Mutating a helical minibinder against a Panacea domain protein

We began with a minibinder of 66 residues and three helices, which lay with its first helix along the target, an antitoxin SocA-like Panacea domain-containing protein from Candidatus Roizmanbacteria. All the structures and binding effects here were computed, and none should be taken as an experimental result.

The starting binder: DEDLFYLAFELLLAFQNEHFFRRRGDRRRSRYYRRKADRLIRVAKELFGDEFAERLERFIQEQFYD

The target: MTQRQTQYLIFFLYLKRLQKNSEIPSPLKLEFYIAILIALKYKNKFFIRPNYKVDHVGKPYSHAPGNYGDIDVYSDMIYWLVEVTLIRNKAQQLNNETSSVIRHLNSDEEFKDHSNKYLSLIAPIIHVDTKDYFDISLIKSKVQGKKIYIKPYNIENFLSITLARNNLLDMENYSKRIFKEFSLN

Here is the predicted structure of the unmutated complex.
């Protein structure tokens, strides 16, 4: 086992201990876990900015401000937005977590010049209406000639992909499958 | 100790972002994250002592020299 693999194992053991801590609200705790996972995997490759607020020792205490996404990950030409929610309700998920997030990805002034944009929505359950909205948004972007890659994930699927595969490639491959279904190859 | 865990992650992010901007020649943003790392190290010294804070700093820094 390499020194890096040993360090990841130690960090994952700390994550399991933190899961039992009830002081941090559950939605914020999930954002925190996802931020750690991304930072461990993609260190030195991207700028990584979780936007939740932290106290003086780094403990999360509040969600990101309303005009920010949950986690920003970027390099010179790539912007990857990671949005995290515990919303399970079908109507709330569709109304609150899809159109606003996609609008943010498309209109963000800080990253408007990044030509390759990626969006991961992470939730306990992904309802079919949410998936359909994201798939339609992919098709619209393809017709407009934009390089935007959108995929919704349940939590287990996101963890599995992140631990074993390239996250951005997974979203690109998903988009290709959707384009093929609509004969947009 | 939970505070150690929170500090360790914030320090990891600060060094990661400092290294990211340093490699790109962005001295202003790199210095910003270096100062953030220095503040977090001072907090670690206050909470856990100088020797432990220095070991923590070295441990986290080593993640970026592979």
């Amino acid at each position: 086992m390499t020194q890096r693999q040993t360090q990841y194992l130690i960090f994952f053991l700390y994550l399991k201990r933190l899961q039992k801590n009830s002081e941090i609200p559950s939605p914020l705790k999930l954002e925190f876990y996802i931020a750690i996972l991304i930072a461990l995997k993609y260190k030195n490759k991207f700028f990584i900015r979780p936007n939740y607020k932290v106290d003086h020792v780094g403990k999360p205490y509040s969600h990101a401000p309303g005009n920010y996404g949950d986690i920003d990950v970027y390099s010179d030409m790539i912007y990857w937005l990671v949005e995290v929610t515990l919303i399970r309700n079908k109507a709330q998920q569709l109304n609150n977590e899809t159109s606003s997030v996609i609008r943010h990805l498309n209109s963000d002034e800080e990253f408007k010049d990044h030509s390759n944009k990626y969006l991961s929505l992470i939730a306990p359950i992904i309802h079919v209406d949410t998936k359909d909205y994201f798939d339609i948004s992919l098709i619209k972007s393809k017709v407009q000639g934009k390089k935007i890659y959108i995929k919704p994930y349940n939590i287990e699927n996101f963890l599995s992909i992140t631990l074993a595969r390239n996250n951005l490639l997974d979203m690109e491959n998903y988009s290709k499958r959707i384009f093929k279904e609509f004969s947009l190859n | 100790d939970e505070d150690l865990f929170y500090l360790a992650f914030e320090l990891l992010l600060a060094f990661q972002n400092e290294h990211f901007f340093r490699r790109r020649g962005d001295r202003r943003r790199s210095r910003y994250y270096r100062r953030k790392a220095d503040r977090l190290i001072r907090v670690a010294k206050e909470l856990f002592g100088d020797e432990f804070a220095e070991r923590l700093e070295r441990f986290i820094q080593e993640q970026f020299y592979d």

Near the start of that helix, binder F5, Y6 and F9 gathered around target F32. Further along, binder L13, Q16 and N17 followed the target segment from K43 to P50, and binder F20 and F21 met target F47. The other helices added scattered contacts. Each variant was made from the best design so far, which we will call the baseline.

Variant 1. Y6L replaced a binder tyrosine that rested against target I24, F32 and the loop from G58 to P60. Against the baseline, the variant lost on predicted affinity. Leucine reached only target F32 and K59, and the backbone hydrogen bond between binder L7 and target V57 disappeared. The larger ring probably helped seat the helix against that loop.

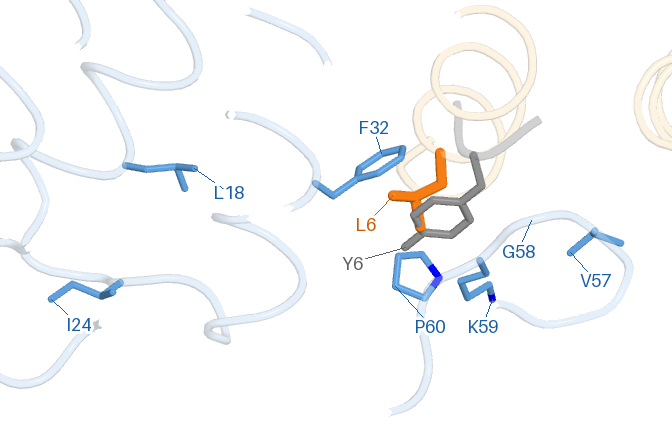
Y6L beside target I24, F32 and V57 to P60, with the old side chain gray, the new one orange and target residues blue. Throughout, dashed lines are the polar contacts of just the one model drawn; the discussion ignores those that don't recur across predictions.

Variant 2. L13E put an acid in place of a binder leucine that touched target I48 and P50. It yielded a binder expected to grip less firmly than the baseline. Glutamate kept only target P50, the pose moved, and binder Q16 lost its hydrogen bond to the target F46 backbone. A charge seemed poorly suited to this nonpolar patch.

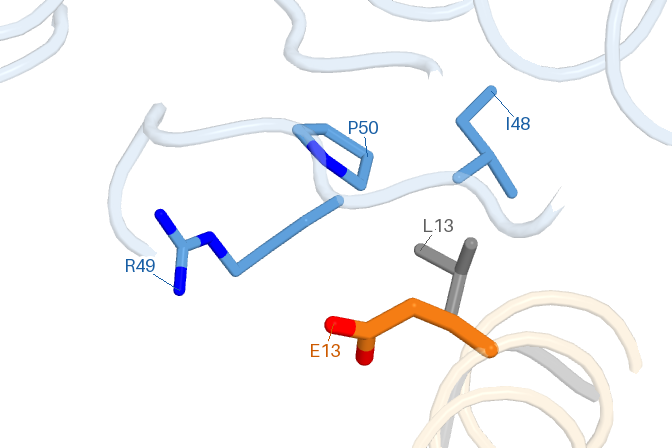
L13E near target I48, R49 and P50, with the old binder laid onto the new pose.

Variant 3. F9I removed a binder ring that lay along a target helix at F32, A35, I36 and A39. Carrying this mutation, the modelled complex appeared less stable than the baseline. Isoleucine held target F32 and I36 and picked up Y14, but let go of A35 and A39. A short, branched side chain presumably covered the helix less well.

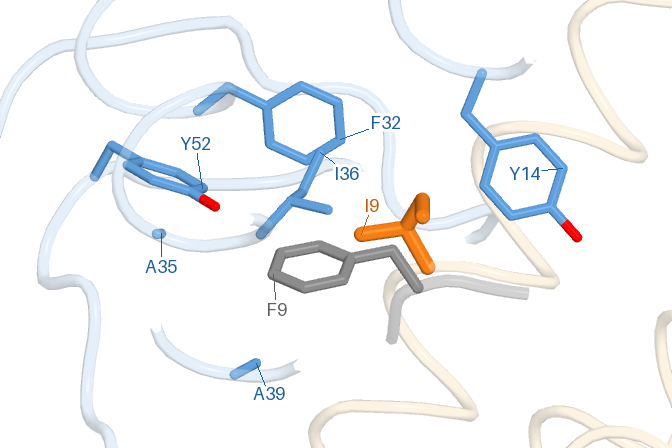
F9I among target Y14, F32, A35, I36 and A39.

Variant 4. R39Q, on the binder's second helix, replaced an arginine that hydrogen-bonded to the backbone of target H56. The predicted effect on binding was neutral, and the baseline stayed. Glutamine found no lasting contact with the target, which suggested that the original bond had contributed little.

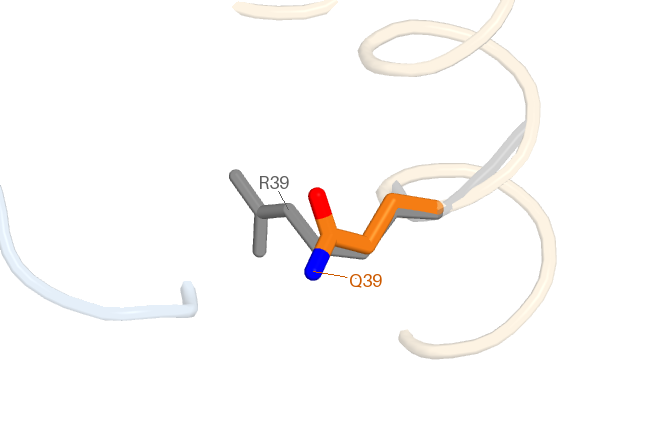
R39Q with the old binder laid onto the new pose and no target residue near enough to draw.

Variant 5. Y6K brought lysine to the binder position nestled among target I24, F32 and G58 to P60. The variant lost heavily to the baseline on predicted affinity. It could not be placed on the target with confidence, so we had no new contacts to read. A flexible, charged chain was probably a poor substitute for a ring, especially beside the like charge of target K59.

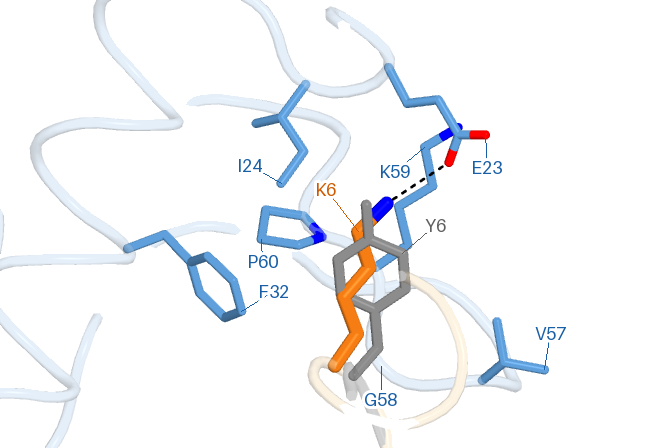
Y6K with target E23, I24, F32 and V57 to P60.

Variant 6. H19N changed a binder histidine that only grazed target N44. The resulting binder was predicted to grip more firmly, and it became the baseline. Asparagine brushed the same residue just as lightly, while binder R24 gained a hydrogen bond to target S75. That bond may have helped, but the local contacts did not explain the gain.

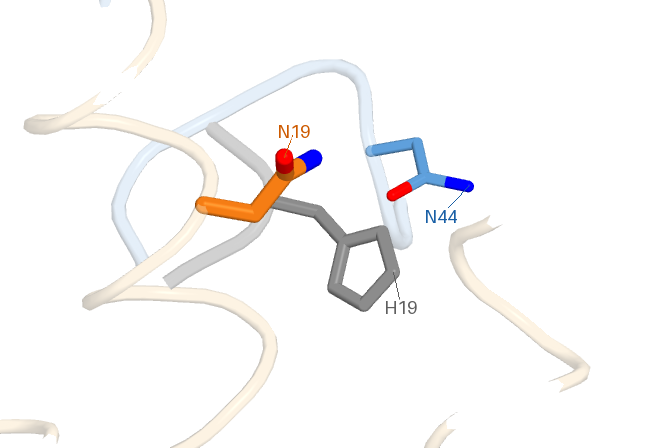
H19N next to target N44.

Variant 7. F9I was now made with H19N in place, where the binder ring still covered target F32, A35, I36 and A39. The computed complex looked far less stable than the baseline. Isoleucine touched target F11, F32 and I36, and the bond from binder R24 to target S75 was gone. In both backgrounds isoleucine had missed target A35 and A39, so the ring's reach toward those alanines likely mattered.

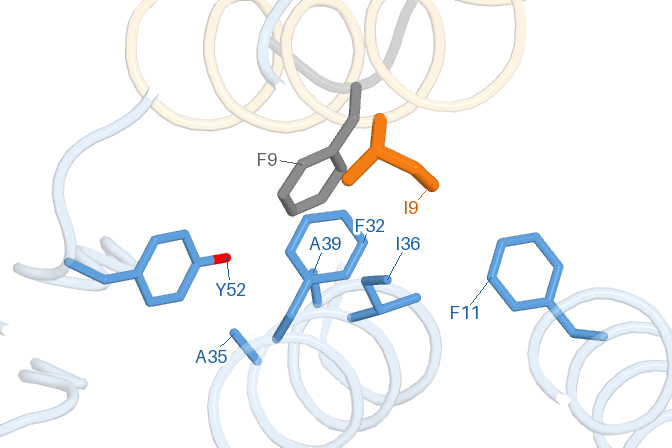
F9I among target F11, F32, A35, I36 and A39.

Variant 8. Y6L was also repeated on this baseline, whose tyrosine contacted target F32 and G58 to P60. The predicted outlook for binding was negative. Leucine met target I24, F32 and K59 in a shifted pose, and binder L7 came away from target V57 altogether. Once more, being hydrophobic did not seem enough to hold the loop.

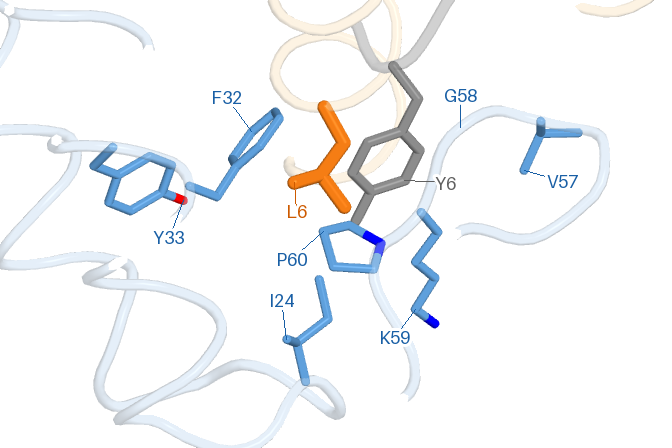
Y6L beside target I24, F32, Y33 and V57 to P60.

Variant 9. F20N put a small amide where a binder ring had leaned on target F46, F47, Y74 and S75. On predicted affinity, the variant fell behind the baseline. Asparagine retained only target F47, and binder Q16 lost its hold on target K43 and F46. This largely aromatic patch probably needed a broad nonpolar partner.

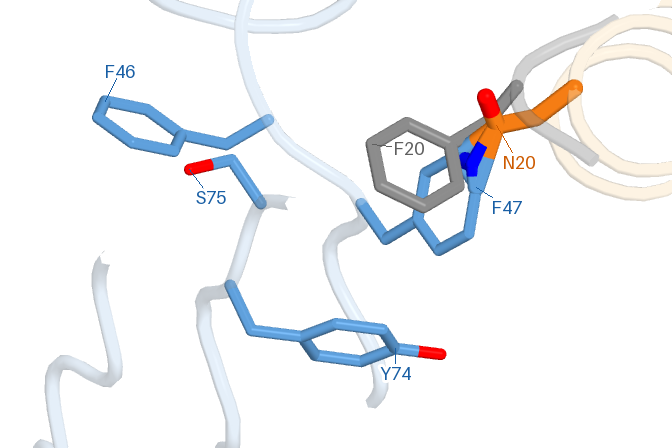
F20N facing target F46, F47, Y74 and S75.

Variant 10. N17I replaced a binder asparagine that touched target F47 and hydrogen-bonded to the backbone of target I48. It gave a binder expected to grip far less firmly than the baseline. Isoleucine contacted target R49 instead, the pose changed, and binder Q16 and F20 lost contacts too. Its side chain could not form hydrogen bonds, and likely left the target strand's backbone without a partner.

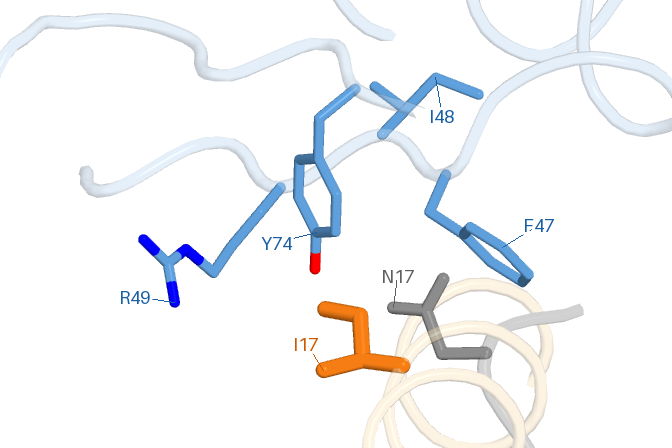
N17I near target F47, I48, R49 and Y74.

Variant 11. F64D, on the binder's third helix, exchanged a ring resting on target N44 for a small acid. The modelled complex appeared about as stable as the baseline, and the mutation was not kept. The aspartate residue hydrogen-bonded through its backbone to target N44, while nearby hydrogen bonds rearranged. Apparently this polar spot had little need of a ring.

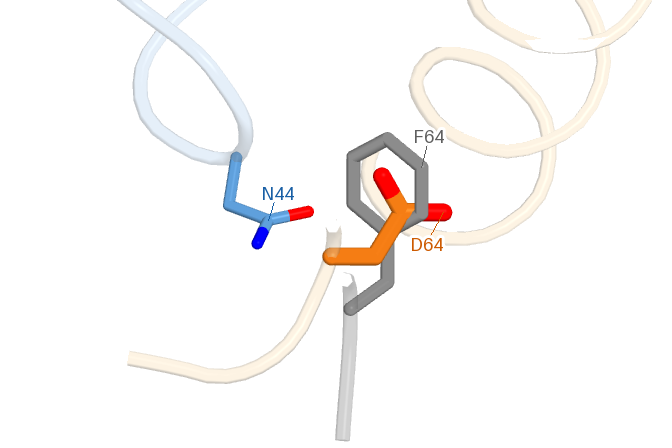
F64D beside target N44, with the old binder laid onto the new pose.

Variant 12. L13R placed a positive charge where the binder leucine met target I48 and P50. The predicted outlook for binding was strongly negative. No reliable pose emerged, so the new contacts were unknown. With charges of both signs now disfavored, the simplest reading was that this patch preferred a nonpolar side chain.

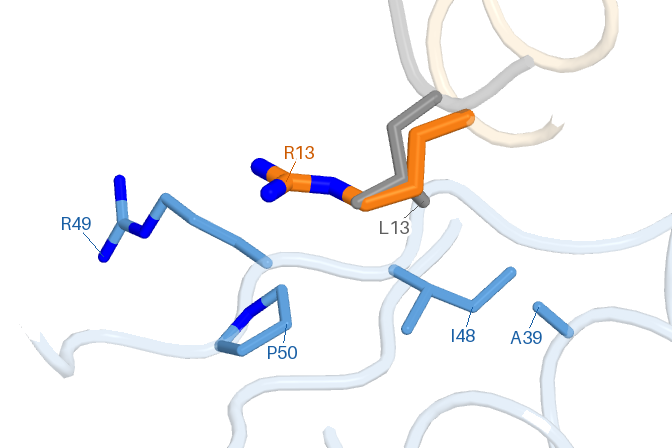
L13R with target A39, I48, R49 and P50.

Variant 13. Y6E substituted an acid for the binder tyrosine lying between target F32 and the G58 to P60 loop. Against the baseline, it lost by a wide margin on predicted affinity. Glutamate kept target F32 and formed a salt bridge with target K29, but the binder moved and its L7 parted from target V57. The new ion pair evidently could not make up for the ring's fit against the loop.

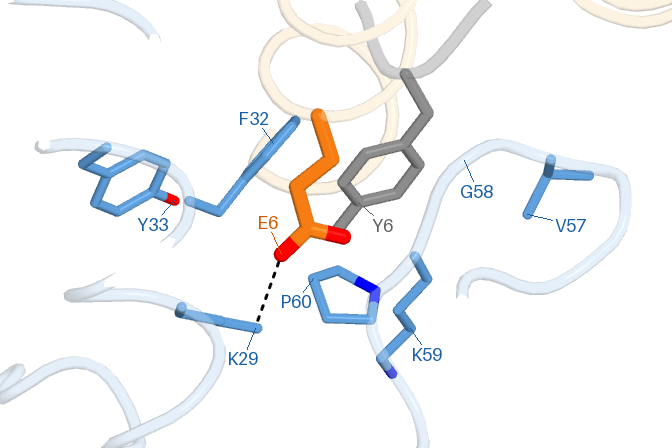
Y6E near target K29, F32, Y33 and V57 to P60.

Variant 14. Q16S shortened a binder glutamine that lay against target K43 and hydrogen-bonded to the target F46 backbone. This yielded a binder predicted to hold on more firmly, and Q16S joined H19N in the baseline. Serine stayed against target K43 and bonded to the backbone of target N44. Binder R23 also reached that asparagine, although binder R24 lost its bond to target S75. A smaller polar residue may have fitted more comfortably beside this loop.

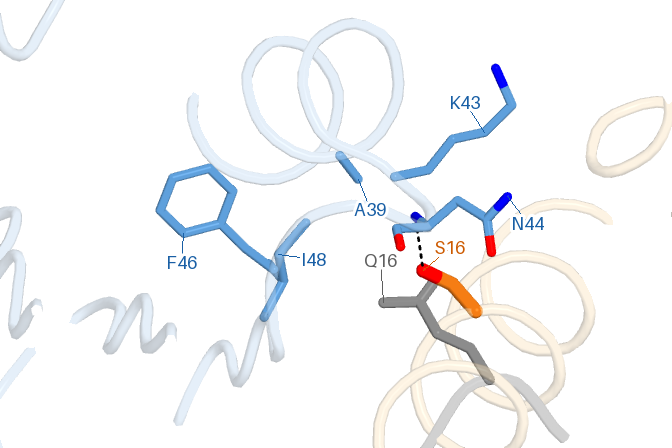
Q16S among target A39, K43, N44, F46 and I48.

Variant 15. E10I swapped a binder glutamate touching target G58 for a branched hydrophobic residue. With it, the modelled complex appeared much less stable than the baseline. Yet isoleucine kept target G58 and added target F32, and further contacts formed elsewhere, so the contacts did not account for the result. Perhaps the glutamate's charge or its greater helix-forming tendency mattered.

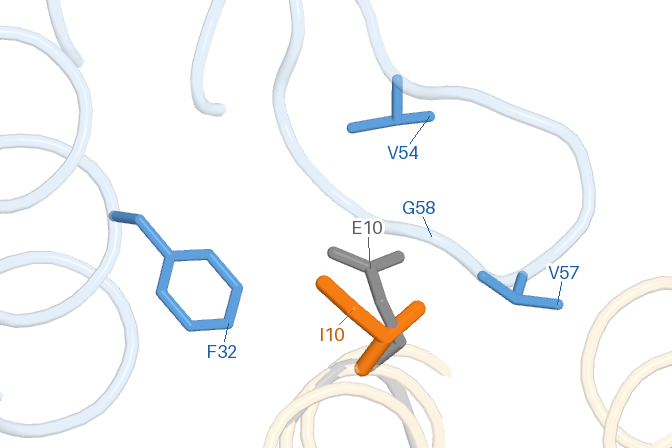
E10I near target F32, V54, V57 and G58.

Variant 16. D66W put tryptophan at the binder's last position, where aspartate had made no consistent contact with the target. The computed outlook for binding was neutral, and the baseline was unchanged. Tryptophan did settle against target R4, but a contact from a presumably mobile chain end seemed to be worth little.

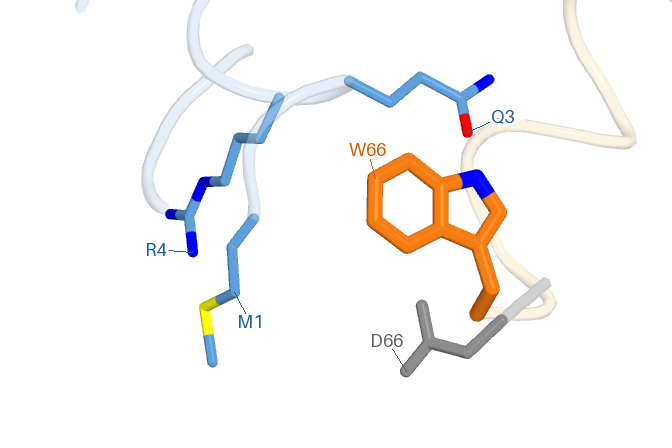
D66W beside target M1, Q3 and R4.

Variant 17. N17R lengthened the binder residue that touched target F47 and hydrogen-bonded to the target I48 backbone. The variant won on predicted affinity and became the baseline. Arginine preserved both interactions, which isoleucine had not. Further off, binder E2 and F5 gained hydrogen bonds to target N21 and Y14 respectively, while binder S16 and N19 lost theirs to target N44. The longer side chain may have kept the strand bond while letting the start of the helix engage more closely.

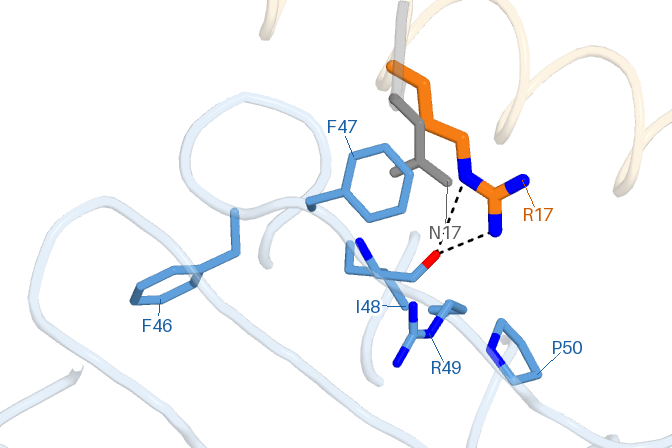
N17R alongside target F46, F47, I48, R49 and P50.

That brought us to the best design, Q16S/N17R/H19N. It was predicted to bind far better than the starting design, and its interface was modelled with confidence.

The final binder: DEDLFYLAFELLLAFSRENFFRRRGDRRRSRYYRRKADRLIRVAKELFGDEFAERLERFIQEQFYD

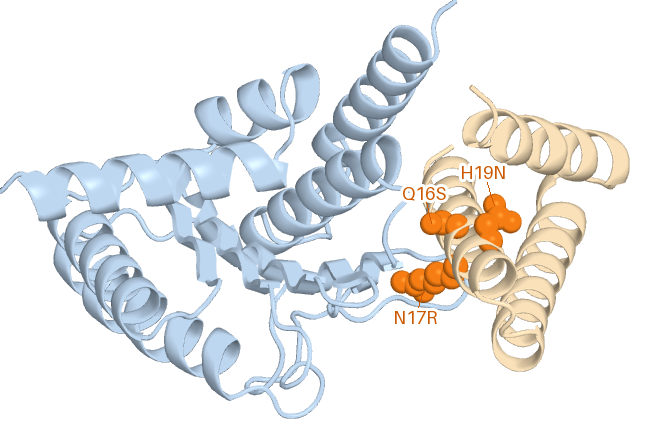
The final complex, with the target pale blue, the binder pale orange and the side chains that differ from the start as orange spheres.

So what did this target want from a binder? The predictions favored keeping the hydrophobic anchors of the binder's first helix. These were tyrosine at position 6 between target F32 and the G58 to P60 loop, phenylalanine at 9 along the target helix, leucine at 13 against target I48 and P50, and phenylalanine at 20 against target F46 and F47. The best design also retained the backbone bond from binder L7 to target V57 and the salt bridge from binder R24 to target D76, though neither binder residue was mutated.

The predicted gains came from polar positions between those anchors: a small serine at 16, an arginine at 17 that could still bond to the target's backbone, and, for less clear reasons, an asparagine at 19. The mutations tried at binder positions 39, 64 and 66 made little difference. As for what to avoid, the predictions went against charges at 6 or 13, smaller side chains in place of the rings at 6, 9 or 20, and isoleucine in place of the polar residues at 10 or 17, even when such changes brought new contacts.